Nanobody variants against Immunity protein 8

The target is Immunity protein 8 from Gammaproteobacteria.

Target sequence: MNIELLGISSDQLEPSDSGYPEDFENFDVLIELDLCFENHQADSVFFEFYVASPNAVSCRPINCFSPPTLVIEEFDWNVIKNRVAKLLVHANGSNSWTDVATKLSGQIRPVNLSCFPW

Starting nanobody: EVQLLESGGGEVQPGGSLRLSCAASGFSVEESAMSWYRQAPGKQREWVSTITVLGGIKYAESVKGRFTISRDNAKNTLYLQMSSLRAEDTAVYYCAKYSFSSRGPPSYRQPYWGQGTLVTVKP

Computed backbone of the complex, before any changes:
């Protein structure tokens, strides 16, 4: 089944689905995705990843595991959406959210991992 | 502030055509899934069509082949082109913007709704 994107946003931005950080070149923003299987909009699942500038990533705490992050020079919703679109193609043909999460591991992750049977 | 203003409703003969518009403000129509719903008198609101963030298009079986959803990003407007209209298409048509929060207690999925525009197909 193909994956559809129902929504993309960040609670750190205003408006959350079209706003920009105050500094387009220095940011570290959590992006939330609402994904569904084709024709199964009622059974959608939240995923997340960070979008960060190179200097913001270099300022993150050391000795910590890094969360899934897309690194871009300037914040741009079109770049972000295009990279998400390409990423979701790699999860097409999945038959479960566990399959999707496994295929996309390291690039995006499910919100609240305790909601998965593992 | 998110606002949705539907227009283009009216009376039409069976087999006729109408184009509904939904002018959006407070967001860009390309940034979220956008939908049309309709509610006939005495019935529950029912889903008609959706265009997703990445451009995927879906229709209810009852309107497939007769209705076309589209958006114009430059005009920030969602459209529903309706053709081959039937008496059962008579309803108030609503535009909806998808909205969600994964982080609030509780998390939620809650659309923003317009005021609706009435389509009447004469018997």
């Amino acid at each position: 089944m193909n994956i559809e994107l129902l929504g993309i946003s960040s609670d750190q931005l205003e408006p959350s689905d079209s706003g920009y950080p105050e500094d387009f070149e220095n940011f570290d923003v959590l992006i939330e995705l609402d994904l569904c299987f084709e024709n199964h909009q009622a059974d959608s699942v939240f995923f997340e990843f960070y979008v960060a500038s190179p200097n913001a990533v270099s300022c993150r705490p050391i000795n910590c595991f890094s969360p899934p992050t897309l690194v871009i020079e300037e914040f741009d919703w079109n770049v972000i959406k295009n990279r998400v679109a390409k990423l979701l193609v790699h999860a097409n043909g999945s038959n479960s959210w566990t399959d999707v999460a496994t295929k996309l591991s390291g690039q995006i992750r499910p919100v609240n991992l305790s909601c998965f049977p593992w | 502030e998110v606002q949705l203003l539907e227009s283009g409703g009216g009376e039409v003969q069976p087999g006729g055509s109408l184009r509904l518009s939904c002018a959006a403000s407070g967001f860009s129509v390309e940034e979220s899934a956008m939908s049309w719903y309709r509610q006939a008198p005495g019935k529950q609101r029912e889903w008609v069509s959706t265009i997703t963030v990445l451009g995927g298009i879906k229709y209810a079986e009852s309107v497939k082949g007769r209705f076309t959803i589209s958006r114009d990003n430059a005009k920030n407007t969602l459209y529903l082109q309706m053709s081959s209209l039937r008496a059962e298409d008579t309803a108030v048509y609503y535009c909806a913007k998808y909205s969600f929060s994964s982080r609030g207690p509780p998390s939620y999925r809650q659309p923003y709704w317009g005021q609706g525009t009435l389509v009447t197909v004469k018997p």

All structures and binding effects described here are predicted by computation, and none is measured in a laboratory.

The first mutant carries E31F in CDR1 (numbering is sequential along each chain), and the modelled interaction gets stronger. The starting nanobody has no reliable placement on the target, whereas F31 rests against target I8, D17, S18 and W77. An aromatic ring probably suits the nonpolar I8 and W77 better than glutamate, whose charge could also repel D17. This mutant becomes the running best.

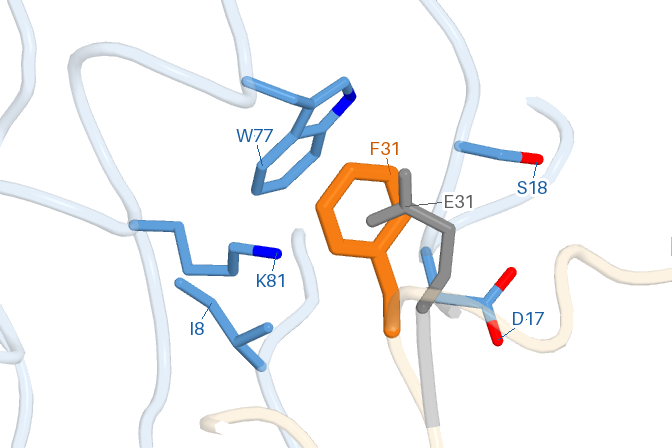
E31F beside target I8, D17, S18, W77 and K81, with the old side chain gray, the new one orange and target residues blue. These views use one predicted model apiece and draw its polar contacts as dashes; the discussion ignores those that don't recur across predictions.

V53S, in CDR2, makes the modelled interaction much weaker. V53 lies against target L5, and their backbones share a hydrogen bond. With serine, the binding mode becomes uncertain. Serine could make the same backbone bond, so the likely loss is valine's nonpolar packing or its preference for an extended backbone.

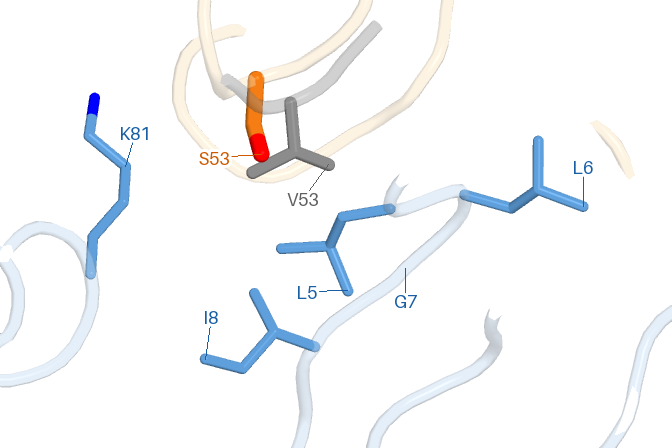
V53S laid onto the earlier design's pose, near target L5, L6, G7, I8 and K81.

With R103W in CDR3, the modelled interaction gets weaker. R103 only grazes target D11, yet the tryptophan mutant cannot be placed with confidence. So slight a contact does not explain the result, and R103 stays.

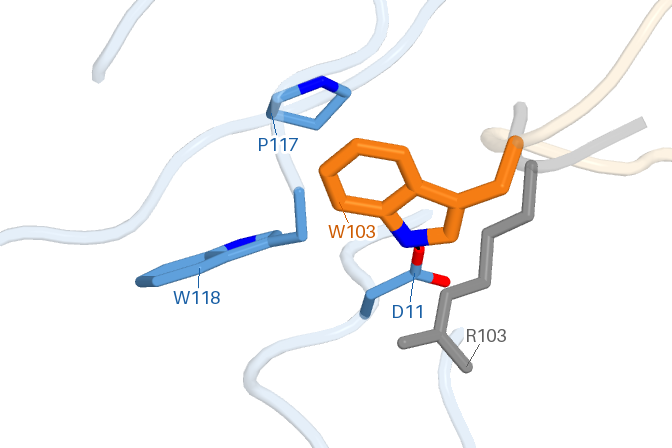
R103W with target D11, P117 and W118.

The CDR3 swap Y98H leaves the modelled interaction about the same. Both residues touch target L6 and hydrogen bond to target D34, although histidine loses tyrosine's packing against D34. Either polar ring appears able to serve here. The running best keeps Y98.

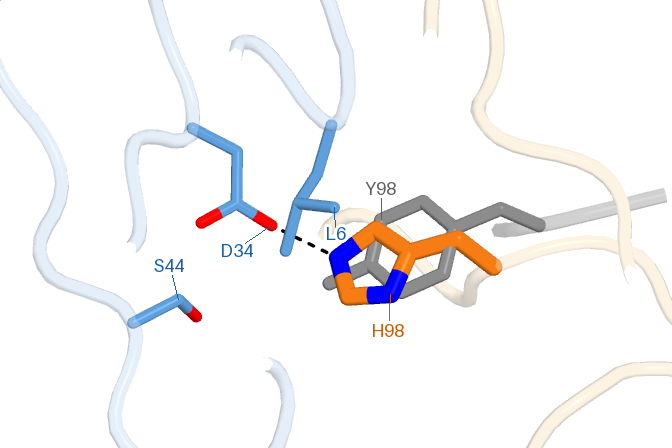
Y98H beside target L6, D34 and S44.

R109A, also in CDR3, weakens the modelled interaction sharply. The nanobody's R109 forms a salt bridge with target D34, hydrogen bonds to target S44, and lies against both S44 and target F46. Alanine has neither the charge nor the reach for this, which may be why the mutant has no dependable pose.

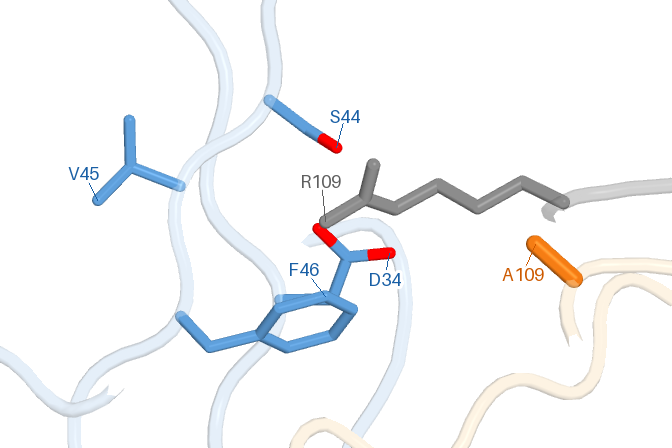
R109A with target D34, S44, V45 and F46.

When the same position takes leucine, in R109L, the modelled interaction is weaker than that of the running best. The docking is uncertain. Leucine might still cover target F46, but it cannot replace arginine's polar bonds to target D34 and S44, so nonpolar bulk alone seems insufficient.

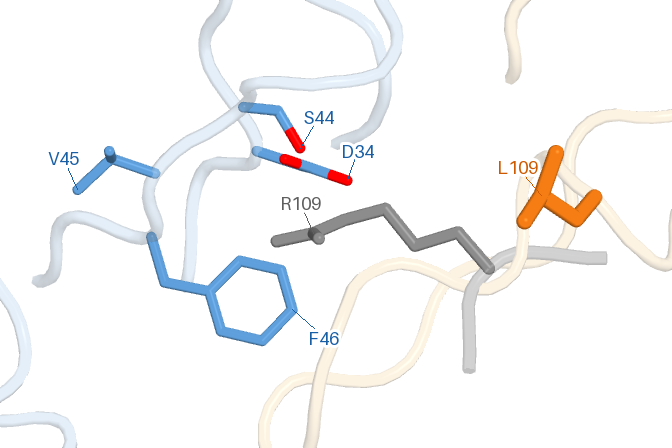
R109L overlaid on the earlier design's pose, with target D34, S44, V45 and F46.

R109G gives a weaker modelled interaction too. Glycine removes the side chain that reaches target D34, S44 and F46, and no clear binding mode emerges. The contacts do not show why glycine costs less than alanine.

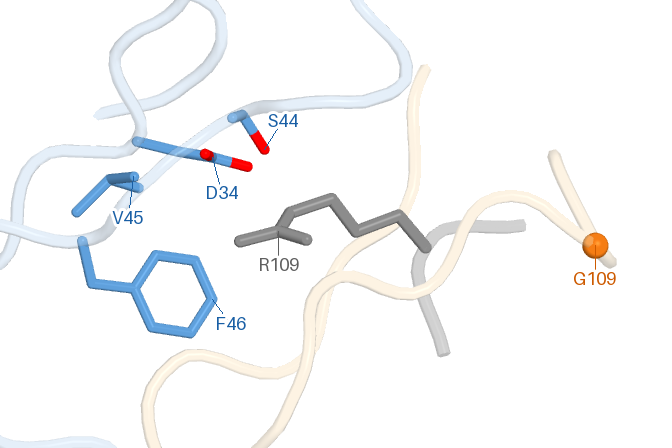
R109G placed on the earlier design's pose, near target D34, S44, V45 and F46.

With R109Y, the modelled interaction becomes far weaker. Tyrosine could in principle pack and hydrogen bond, but it cannot form the salt bridge to target D34, and its placement is unreliable. All of these replacements lack a positive charge, which suggests that the charge matters. The nanobody retains R109.

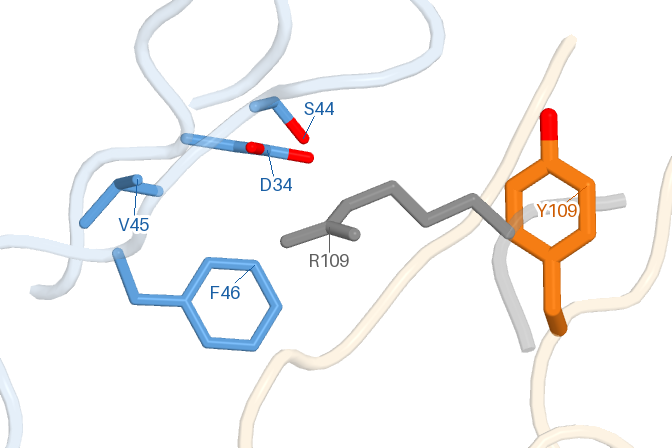
R109Y set onto the earlier design's pose, beside target D34, S44, V45 and F46.

F27I, in CDR1, makes little difference to the modelled interaction. Either residue only brushes target D17. Elsewhere, nanobody F31 gains contact with target K81, and nanobody R71 no longer sits near that like charge. Against this, nanobody T52 loses a hydrogen bond to target E4, and nanobody K58 loses its packing against target E38. These shifts may cancel, and the swap is not kept.

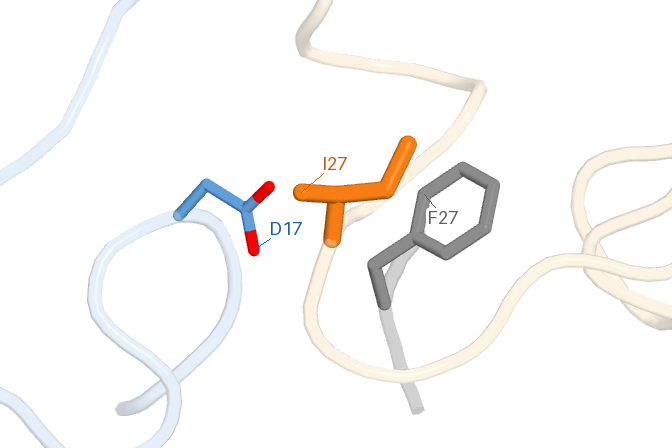
F27I near target D17.

Back in CDR2, V53E greatly weakens the modelled interaction. Valine's packing and backbone bond with target L5 give way to an uncertain pose. A charged group is probably a poor neighbor for leucine, and together with V53S this points to a need for a nonpolar side chain.

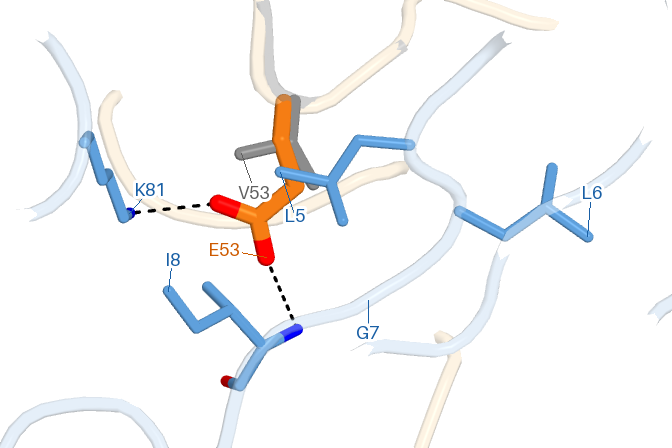
V53E with target L5, L6, G7, I8 and K81.

E30D shortens an acidic side chain in CDR1, and the modelled interaction grows stronger. D30 keeps the salt bridge to target K81 and adds a backbone hydrogen bond to it. Nanobody F31 now also touches K81, nanobody V53 meets target G7, and nanobody R71 is no longer close to K81's like charge. The shorter acid may let the loop sit more snugly. E30D joins E31F in the running best.

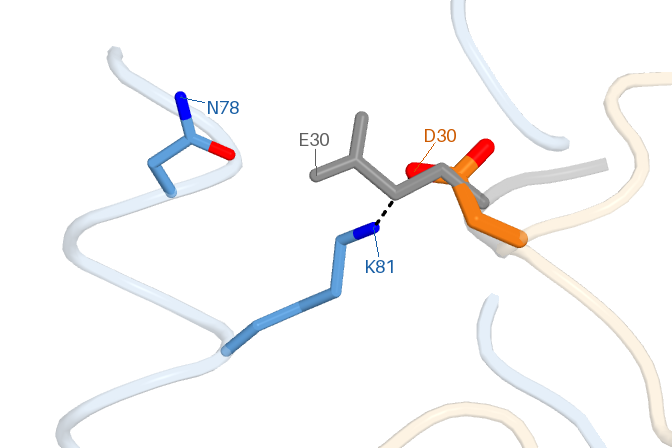
E30D beside target N78 and K81.

After K58R in CDR2, the modelled interaction is essentially unchanged. Lysine lies against target E38 and forms a salt bridge with it, while arginine pairs with target E4 and rests on target N39. One salt bridge appears to stand in for the other, and K58 remains.

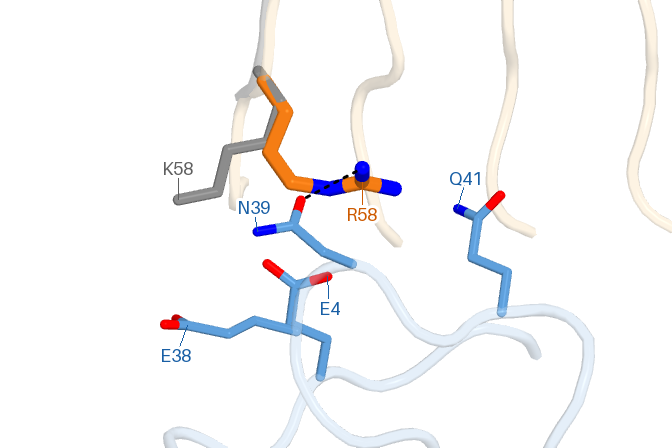
K58R among target E4, E38, N39 and Q41.

The CDR2 mutant L54G has a much weaker modelled interaction. L54 sits against target L5, in a strand, and target A85, in a helix. With glycine, no trustworthy pose is found. Losing that nonpolar cover is the likely cause, though a more flexible loop could contribute.

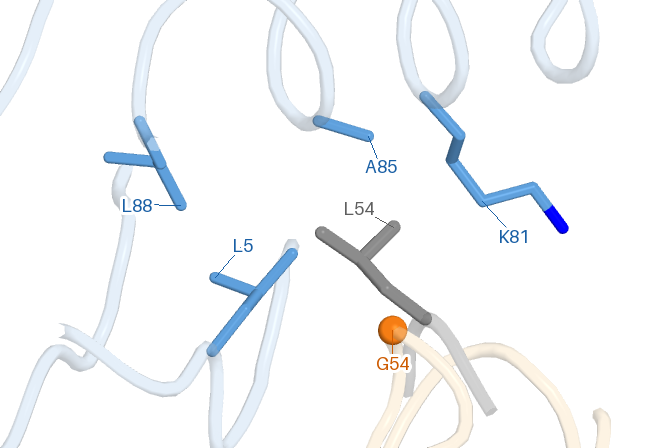
L54G with target L5, K81, A85 and L88.

K58N leaves the modelled interaction roughly where it is. Asparagine gives up lysine's salt bridge to target E38 and makes only glancing contact with target E38 and N39. Since lysine, arginine and asparagine fare alike, a charge at this CDR2 position seems dispensable. The swap is not carried forward.

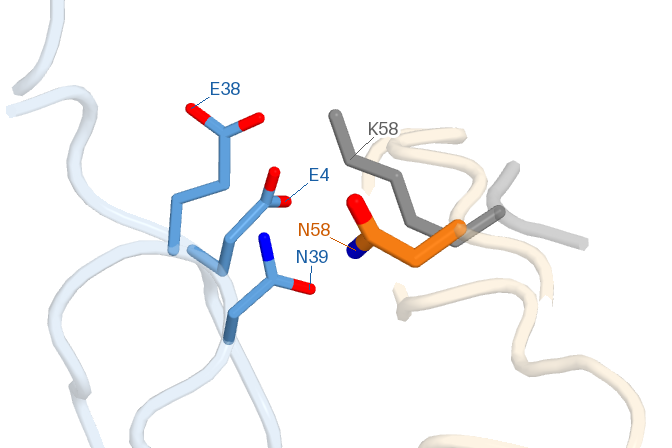
K58N near target E4, E38 and N39.

F31P, in CDR1, makes the modelled interaction far weaker. In the running best, F31 touches target I8, D17, S18, W77 and K81, and its backbone hydrogen bonds to that of I8. The proline mutant has no well-defined placement. Proline removes the aromatic ring, restricts the backbone and lacks an amide hydrogen, and any of these could be responsible.

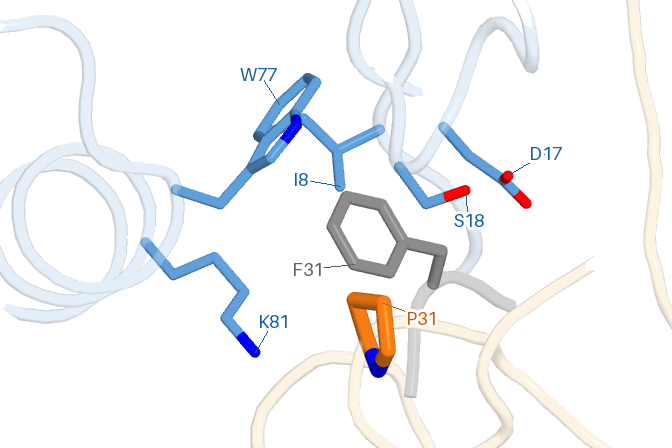
F31P beside target I8, D17, S18, W77 and K81.

With S28T in CDR1, the modelled interaction holds about steady. Serine and threonine both carry a hydroxyl, and both hydrogen bond to target S18. Nanobody F100 picks up contacts with target I8 and S9 without evident benefit, so S28 stays.

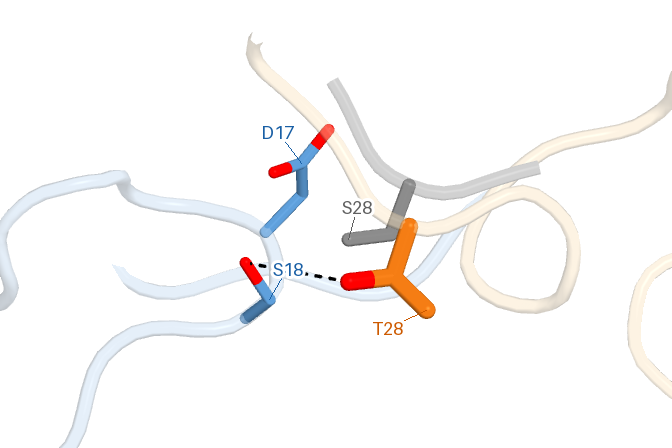
S28T with target D17 and S18.

S99A, in CDR3, has no appreciable effect on the modelled interaction. Neither residue keeps a consistent contact with the target. Nanobody Y98 gains a hydrogen bond to target S44, and nanobody F100 again reaches target I8 and S9, so added contacts need not improve a prediction. The running best is unchanged.

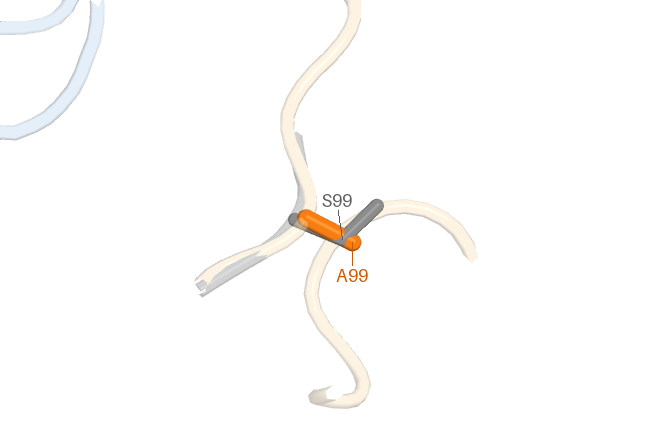
S99A, with no target residue close enough to be drawn.

P111R, in CDR3, makes the modelled interaction much stronger. Proline has no lasting target contact, and arginine only skims target Q41, which hardly explains the gain. The larger change is at nanobody F100, which now packs against target I8, E32 and L33. Replacing proline may free CDR3 to settle onto these strands, although an effect of arginine's charge cannot be excluded. The I8 contact also appears with S28T and S99A, making E32 and L33 the likelier contributors. The swap is kept.

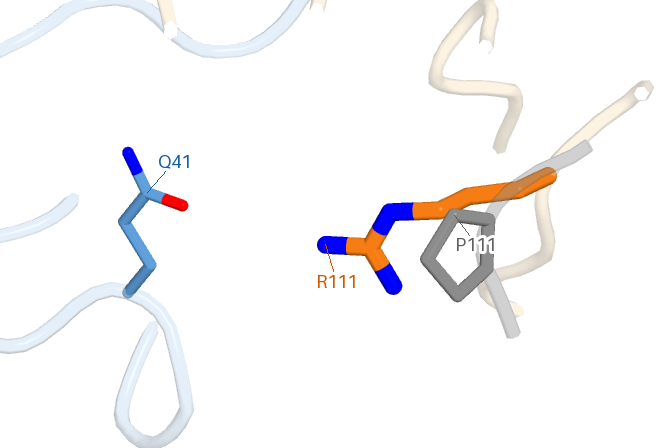
P111R near target Q41.

The best design overall combines E30D, E31F and P111R. Its modelled interaction is much stronger than that of the starting nanobody, and its interface is predicted with confidence.

Final nanobody: EVQLLESGGGEVQPGGSLRLSCAASGFSVDFSAMSWYRQAPGKQREWVSTITVLGGIKYAESVKGRFTISRDNAKNTLYLQMSSLRAEDTAVYYCAKYSFSSRGPPSYRQRYWGQGTLVTVKP

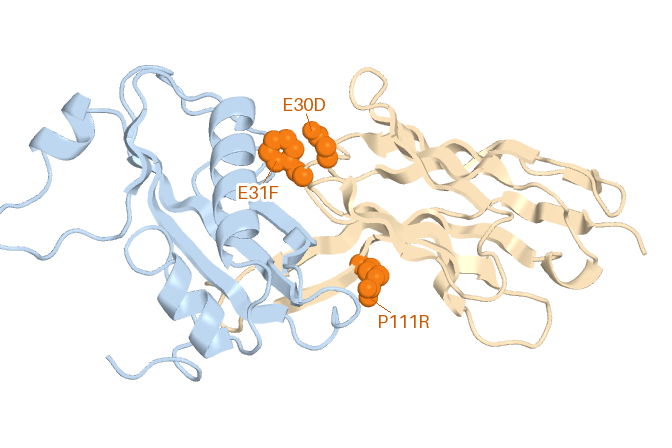
The whole final complex, with the target pale blue, the nanobody pale orange and side chains that differ from the start as orange spheres.

Against this target, the predictions favor a binder that pairs with the strand from target L5 to I8, through backbone hydrogen bonds from nanobody V53, A33 and F31, and adds nonpolar packing around it. In CDR1 they favor an aromatic ring at position 31, against target I8 and W77, and a short acid at position 30, facing target K81. In CDR2 they favor nonpolar side chains at positions 53 and 54, over target L5 and A85.

In CDR3, the favored arrangement has a hydrogen-bonding ring at position 98, F100 lying across the target's strands, and arginine at position 109 engaging target D34, S44 and F46. Arginine is also preferred to proline at position 111 and to tryptophan at position 103, where it forms a salt bridge with target E48 in the final model. The roles of nanobody A33 and F100 rest on contacts alone, as neither is swapped.

Nanobody positions 27, 28, 58, 98 and 99 tolerate the swaps tried. The predictions disfavor glutamate or proline at 31, polar residues at 53, glycine at 54 and uncharged replacements at 109.